# Trying antibody substitutions against ClpS

The target is the ATP-dependent Clp protease adapter protein ClpS from Pelagibacterium.

Target sequence: MSDTSTKQRTQTKLKTARPKLHKVILINDDYTPREFVVKVLESVFRLAEPQAESIMMTAHQKGAAVIAVYTKEIAETKADEAIELSQQFGFPLMVTTEPEE

Starting antibody Fv, numbered sequentially along each chain: VH: DVQLQESGPSLVKPSQTLSLTCSVTGDSIKGKLSSWIRKFPGNRLEYMGFVLSSGYRSYNPSLKSRISITRDTSKNQYYLDLNSVTTEDTATYYCANNALMYWGQGTLVTVSA VL: DIVLTQSPATLSVTPGNSVSLSCRASQSIGSLLHWYQQKSHESPRLLIKYATQSMSGIPSRFSGSGSGTDFTLSINSVETEDFGMYFCQQVDITGFTFGGGTKLEIK

A model of the two together, with the target as the first chain:
């Protein structure tokens, strides 16, 4: 029930081991429409439109952009959702994960 | 060739749940977008929702609390449940996959007391 | 909300003549628009994806054009099997919006 109980467990475990966080990274491609990329960022990653536009433009300009940071399992799930969704709409969008250092 | 076939009741009473099955042959529903669309009298099409294997879901906001789409990959089927129907839910119901590339033949469901 | 307005609502044509069907979006949707045909007693069939890309097996007399807010489906030399309903559809991962349709009927 209580978030207080969960927080106490989490704080107690700070000195033992914590799940490592993972970046979710948008990789630029020249084939996926910008409008589609923004919609994926908004829907799968729950970003506001200005954030999604900024990330899409960063990936376009620099080749890649960090979308968000999650635990490993969530990061992989979100990346897989974005990739599967894009494939079903016929686009080669690539989203990867890597550990945050 | 991919084939989709809707099945279920043709008549449902108001306030009941409309339950339909989409049976797919010629391809697996695994890794595919599983969707439902309906066509009202007067030829208006309405998207109802879809689900992906990854758990991503999109439901039409006008139906959000009433609709559920579920899948059974072992039977290569997916399902529509629409709760609390009214006469306004009378329509031809279609299943479709691959971002609406392949459609079933449609099944007319009448909601009437 | 995006609204797709199809015009005309009904188009009467003699076989052999060419026609154009219009779909107008209330906001720019780029090229994210599909065209469907639905003949009497049949399910919808995808004709054109992403405004201009014809699906495999679709007769060459069908073509799509446009982007942004204004889209056109052209049928050169209409054949008797072409009569029926035509729908445009916005491609959106959060849902699909359909136009109200154009009925193509024999004059």
């Amino acid at each position: 029930m209580s978030d207080t109980s969960t927080k106490q467990r989490t704080q107690t475990k700070l000195k033992t081991a914590r799940p490592k966080l993972h970046k979710v990274i948008l990789i630029n491609d020249d084939y996926t429409p910008r409008e589609f990329v923004v919609k994926v960022l908004e829907s799968v990653f729950r970003l506001a439109e200005p954030q999604a536009e900024s990330i899409m433009m960063t990936a376009h300009q620099k080749g890649a952009a960090v979308i968000a940071v999650y635990t490993k399992e969530i990061a992989e799930t979100k990346a897989d959702e974005a990739i599967e969704l894009s494939q079903q709409f016929g686009f080669p969008l690539m989203v990867t994960t890597e550990p945050e250092e | 060739d991919v084939q989709l076939q809707e099945s279920g009741p043709s008549l449902v009473k108001p306030s009941q749940t409309l339950s339909l099955t989409c049976s797919v042959t010629g391809d697996s529903i695994k890794g595919k977008l599983s969707s439902w669309i309906r066509k009202f009298p007067g030829n208006r099409l309405e998207y109802m929702g879809f689900v992906l294997s990854s758990g991503y879901r999109s439901y039409n906001p006008s139906l959000k609390s009433r609709i559920s789409i579920t899948r059974d990959t072992s039977k290569n089927q997916y399902y529509l449940d629409l709760n609390s129907v009214t006469t306004e839910d009378t329509a031809t119901y279609y299943c479709a996959n691959n971002a609406l590339m392949y459609w079933g033949q449609g099944t007319l469901v009448t909601v009437s007391a | 909300d995006i609204v797709l307005t199809q015009s005309p609502a009904t188009l009467s044509v003699t076989p052999g003549n060419s026609v154009s069907l219009s779909c107008r979006a209330s906001q720019s949707i780029g090229s994210l628009l599909h065209w469907y045909q639905q003949k009497s007693h049949e399910s919808p069939r995808l004709l054109i994806k992403y405004a201009t890309q014809s699906m495999s097996g679709i007769p060459s007399r069908f073509s799509g054009s446009g982007s942004g807010t204004d889209f056109t489906l052209s049928i050169n030399s209409v054949e008797t099997e072409d009569f029926g309903m035509y729908f445009c559809q916005q491609v959106d991962i959060t849902g699909f919006t359909f136009g109200g349709g154009t009925k193509l009927e024999i004059k």

Every structure and binding effect here is a computer prediction, not a measurement.

## Trial 1: heavy Y to F at position 56 and S to V at 58, light G to N at 95

What happens to predicted binding with these substitutions is that it goes up. In CDR-H2, heavy F56 lacks the old hydroxyl and still lies against the target's S43, V44 and E81, though no longer L85. Neither heavy 58 nor light 95 makes lasting contact, before or after. Elsewhere, heavy S53 gains a hydrogen bond to target E84, but the source of the improvement is unclear. This variant becomes the parent sequence.

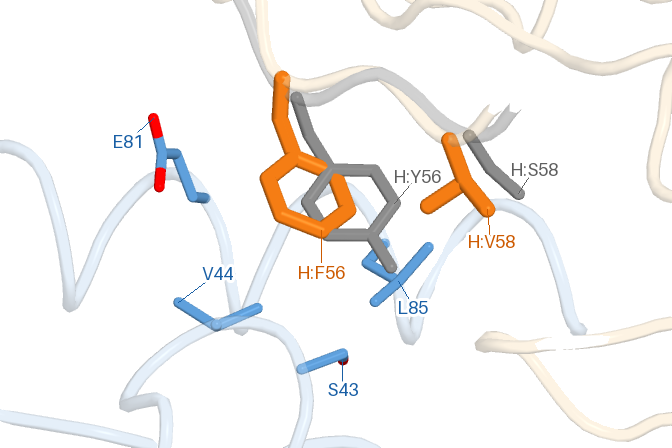
Heavy Y to F at 56 and S to V at 58, with old side chains gray, new ones orange, and target S43, V44, E81 and L85 blue. Dashes in these pictures mark polar contacts in a single prediction; a bond that most other predictions lack is treated as absent in the text.

## Trial 2: heavy K to R at position 30, light L to F at 32 and F to M at 96

Introduce this trio and what you get is an improvement in predicted binding. Light F32, in CDR-L1, keeps target P33 and F36 and trades E35 for F91, plausibly because a ring suits this nonpolar patch. Light M96 meets target F89 as its predecessor did, and heavy 30 stays off the interface. All three carry forward.

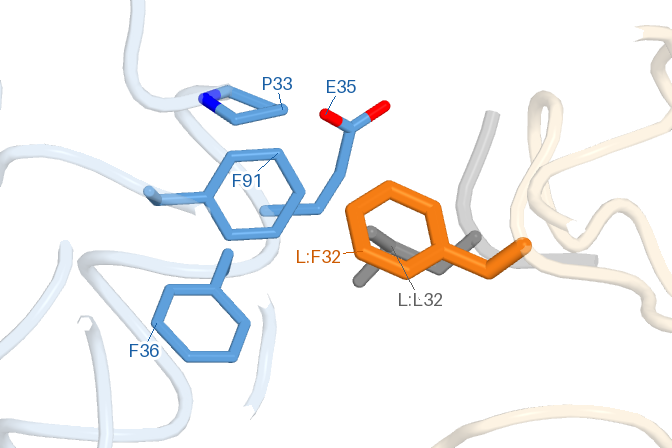
Light L to F at 32, with target P33, E35, F36 and F91.

## Trial 3: heavy K to L at position 32 and L to H at 52

These substitutions render the binder far less sticky toward the target in the prediction, with no reliable placement. In the parent sequence, heavy K32 only grazes target Q88, while heavy L52 rests on E84 and L85. A polar histidine may suit that leucine contact poorly. Both are dropped.

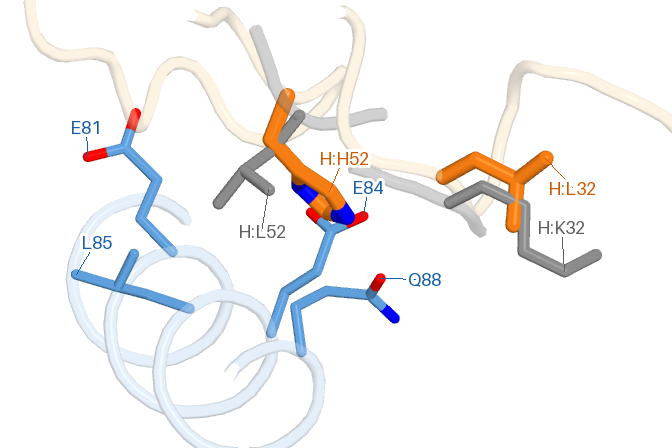
Heavy L to H at 52 and K to L at 32, overlaid on the parent pose with target E81, E84, L85 and Q88.

## Trial 4: heavy S to N at position 53 and F to D at 56, light D to E at 92

Upon these changes, the complex is predicted to form much less readily, and its arrangement is uncertain. Heavy D56 replaces a packing ring with a negative charge, which target E81 may repel. The other two alter heavy S53, hydrogen-bonded to target E84, and light D92, salt-bridged to target K39. The parent sequence stands.

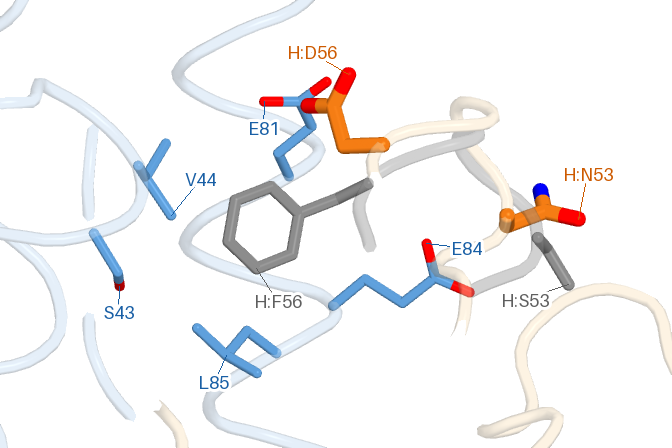
Heavy F to D at 56 and S to N at 53, overlaid on the parent pose with target S43, V44, E81, E84 and L85.

## Trial 5: heavy F to V at position 56, light T to L at 94

This variant behaves in the model as a binder roughly equivalent to the parent sequence. The smaller heavy V56 loses target S43 and V44, keeping only E81. In CDR-L3, light L94 settles against target K39, E42 and S43, where threonine made only glancing contact. Loss and gain may cancel, and neither substitution is kept.

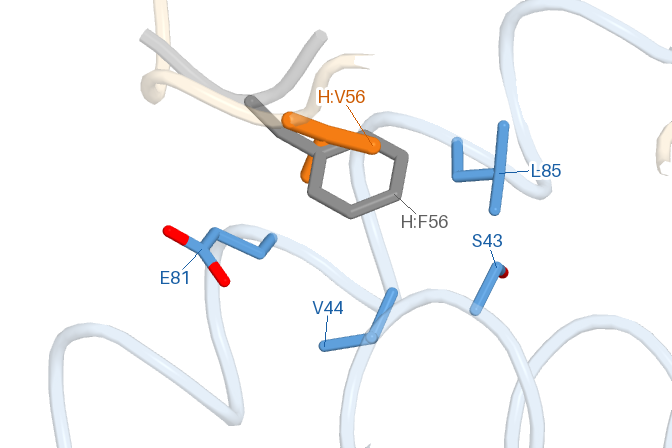
Heavy F to V at 56, with target S43, V44, E81 and L85.

## Trial 6: heavy L to R at position 52 and A to N at 99, light D to F at 92

This combination greatly weakens predicted binding and leaves no dependable structure. Arginine at heavy 52 might seem suited to target E84, but it displaces a leucine that also covers L85. Light F92 cannot form the salt bridge to target K39, and heavy N99 enlarges a CDR-H3 residue that brushed target Q88. All are discarded.

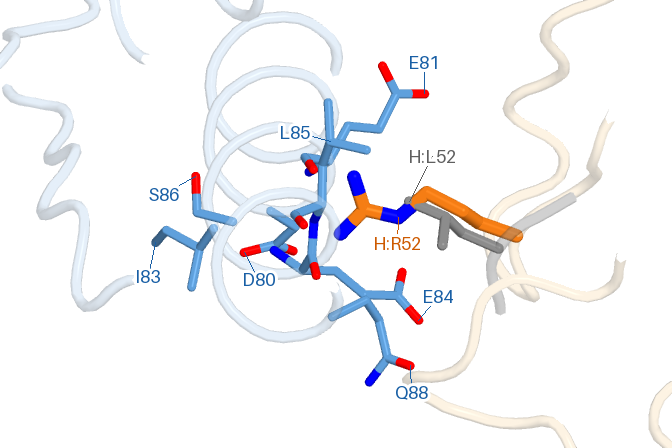
Heavy L to R at 52, overlaid on the parent pose with target residues including E81, E84, L85 and Q88.

## Trial 7: heavy S to D at position 54, light Y to N at 50 and I to L at 93

What happens to predicted binding with these three is that it falls steeply, and the binder cannot be placed with confidence. Heavy S54 hydrogen-bonded to target E84, which aspartate would probably repel. Light Y50, in CDR-L2, bonded to the backbone of target F89 and leaned on F91, a long reach for asparagine. Light I93 nestled among target F36, K39, V40, L85 and F89, where even an isomer might fit differently. None is retained.

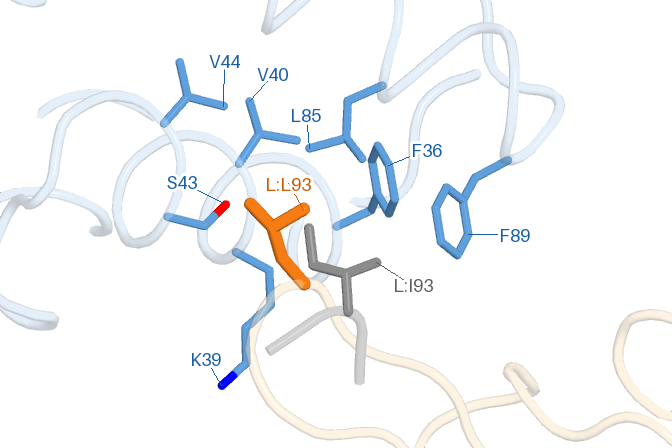
Light I to L at 93, overlaid on the parent pose with target residues including F36, K39, V40, L85 and F89.

## Trial 8: heavy L to N at position 52 and S to R at 54

Introduce this pair and what you get is a large decline in predicted binding. Heavy N52 merely skims target L85 and Q88, giving up leucine's packing. Heavy R54 lies along target D80, E81 and E84 without forming a salt bridge, and serine's hydrogen bonds to E84 disappear. Backbone bonds from heavy L33 to target Q88 and heavy S53 to E84 also go. Opposite charge apparently cannot make up for lost fit, and the parent sequence remains.

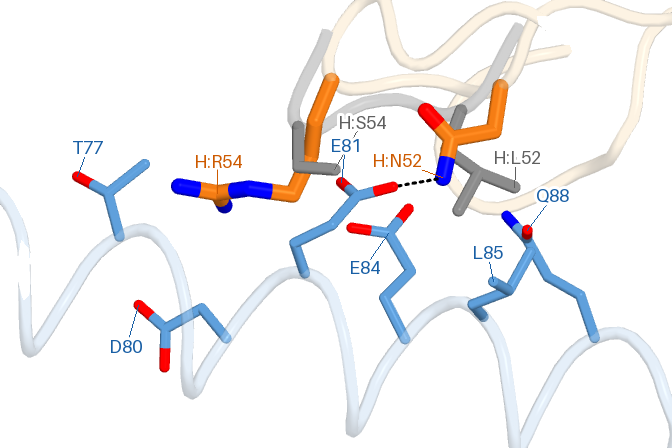
Heavy S to R at 54 and L to N at 52, with target residues including D80, E81, E84 and L85.

## Trial 9: heavy G to D at position 55, light G to S at 30

These substitutions render the binder stickier toward the target in the prediction. Neither glycine made lasting contact. Light S30 now hydrogen-bonds to target E35, while heavy D55 sits near target E81, a like-charge pairing that does not explain a gain. Heavy S53 switches its hydrogen bonding from E84 to E81, and heavy L52 gains contact with E81. The new bond or this rearrangement may be responsible. Both substitutions join the parent sequence.

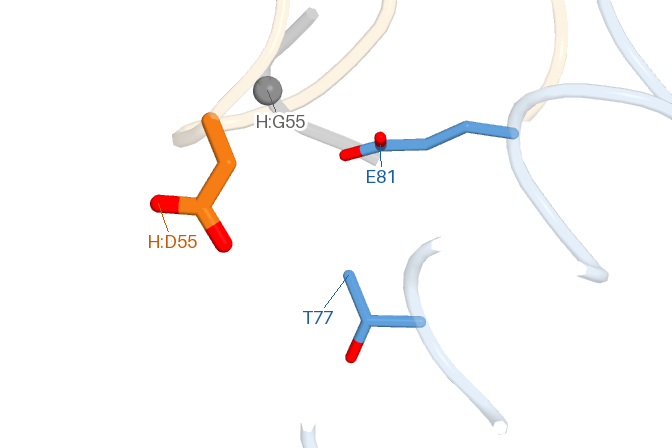
Heavy G to D at 55, with target T77 and E81 and the old binder overlaid on the new pose.

## Trial 10: heavy F to Q at position 56, light Y to F at 50

Upon these substitutions, the modelled complex forms far less readily. Heavy Q56 hydrogen-bonds to target K78 and the S43 backbone but surrenders the packing on S43, V44, E81 and L85. Light F50 adds contact with target F36 but, lacking a hydroxyl, loses the bond to the F89 backbone. Heavy N98 and A99 also lose their bonds to target Q88. The new contacts seem a poor exchange, and the pair is dropped.

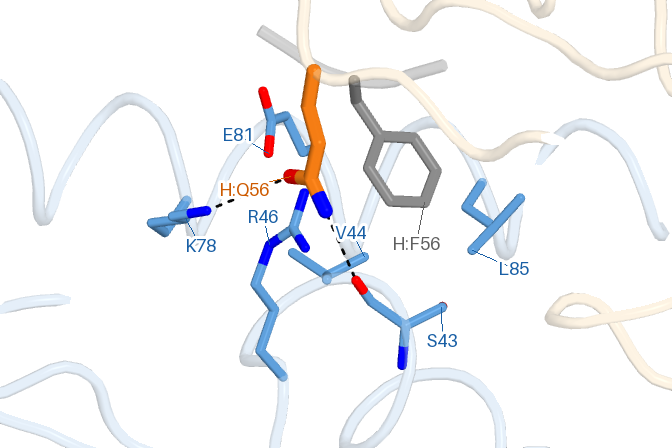
Heavy F to Q at 56, with target residues including S43, V44, K78, E81 and L85.

## Trial 11: heavy G to D at position 31 and L to V at 33, light I to V at 93

This variant behaves in the model as a badly compromised binder. In CDR-H1, heavy D31 gains a backbone hydrogen bond to target Q88, but heavy V33 loses its own, along with contact to F89. Light V93 keeps target L85 and F89 but no longer reaches F36 or K39. The shorter side chains probably leave gaps. The parent sequence is unchanged.

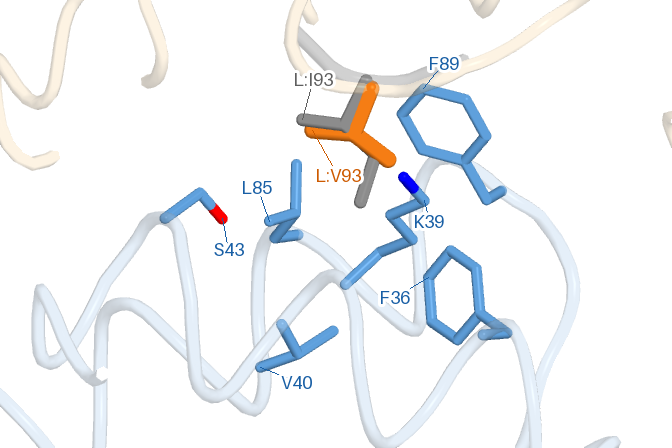
Light I to V at 93, with target residues including F36, K39, L85 and F89.

## Trial 12: light S to D at position 30, F to V at 32 and D to Y at 92

This set sharply weakens predicted binding, yielding no trustworthy pose. Light D30 would put an acid where serine bonded to target E35. Light V32 offers less surface than the ring that covered target P33 and E35, and light Y92 removes the charge paired with target K39. Any could contribute, and none carries forward.

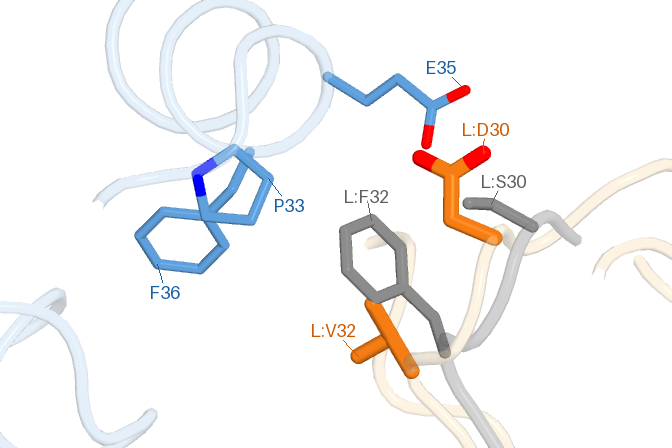
Light F to V at 32 and S to D at 30, overlaid on the parent pose with target P33, E35 and F36.

## Trial 13: heavy F to Y at position 50, light T to Q at 94

What happens to predicted binding with this pair is that it more or less stays put. Heavy Y50 rests on target L85 as phenylalanine did, so the hydroxyl appears tolerated. Light Q94, like threonine, only brushes target S43. The parent sequence is kept.

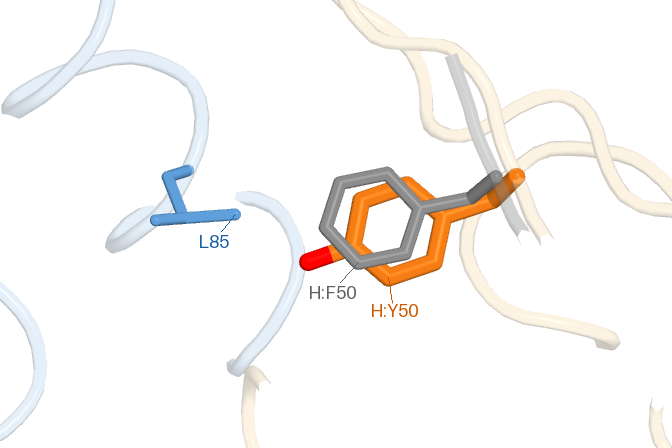
Heavy F to Y at 50, with target L85.

## Trial 14: heavy S to Y at position 53, light F to H at 32

Introduce these two and what you get is a steep decline in predicted binding, with the binder's position unresolved. Tyrosine may be too bulky where heavy S53 bonded to target E81, and the more polar light H32 may cover target P33 less well. Both are set aside.

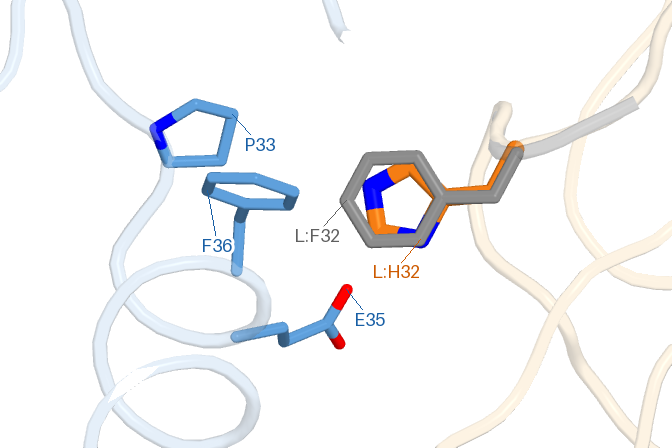
Light F to H at 32, overlaid on the parent pose with target P33, E35 and F36.

## Trial 15: heavy S to Y at position 53, light V to T at 91

These substitutions render the binder much less sticky toward the target in the prediction. Heavy Y53 gives up serine's hold on target E81 and bonds to E84 through its backbone. Heavy L52 loses E81 too, and heavy F56 loses L85. Light 91 only grazes target F89 either way, so the tyrosine is the likelier cause, though it is never tested alone. Neither is kept.

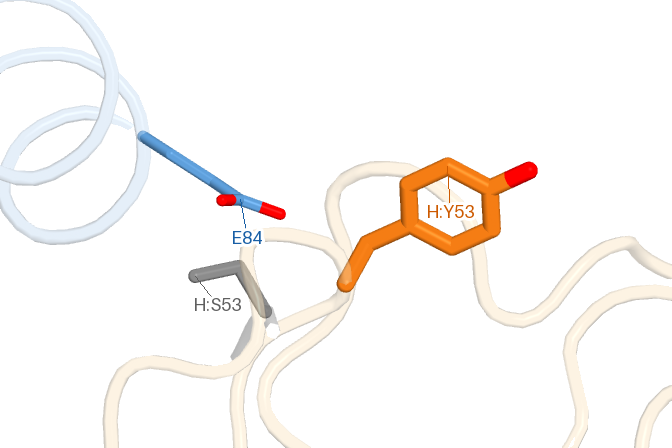
Heavy S to Y at 53, with target E84 and the old binder overlaid on the new pose.

## The resulting design

The best design combines the substitutions of trials 1, 2 and 9. It is predicted to bind far better than the start, through a confidently modelled interface.

Final sequence: VH: DVQLQESGPSLVKPSQTLSLTCSVTGDSIRGKLSSWIRKFPGNRLEYMGFVLSSDFRVYNPSLKSRISITRDTSKNQYYLDLNSVTTEDTATYYCANNALMYWGQGTLVTVSA VL: DIVLTQSPATLSVTPGNSVSLSCRASQSISSFLHWYQQKSHESPRLLIKYATQSMSGIPSRFSGSGSGTDFTLSINSVETEDFGMYFCQQVDITNMTFGGGTKLEIK

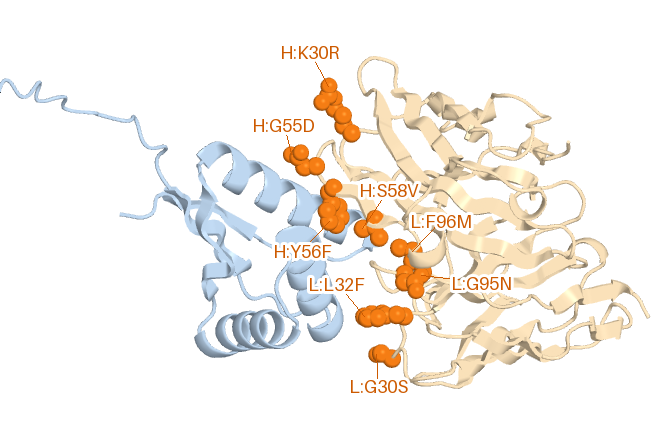
The final complex, with the target pale blue, the binder pale orange and side chains that differ from the start as orange spheres.

## What ClpS wants from a binder

Substitutions always come in groups here, so preferences at single positions are inferences. The predictions favor hydrophobic cover for target L85 and F89, supplied by heavy L33, L52 and an aromatic at 50, and by light I93 and M96. They favor a nonpolar residue at heavy 56 and phenylalanine at light 32, against target P33.

Around that core, they favor serines at heavy 53 and 54 beside target E81 and E84, and at light 30 facing E35. Light D92 pairs with target K39, light Y50 bonds to the F89 backbone, and heavy L33, N98 and A99 hydrogen-bond to target Q88.

The predictions disfavor variants that make heavy 52 or 56 strongly polar, enlarge heavy 53 or 54, shorten heavy 33 and light 93, or replace light Y50 or D92. Charge alone is an unreliable guide: arginines near the target's acids appear in much weaker predicted binders, while heavy D55 is tolerated beside E81.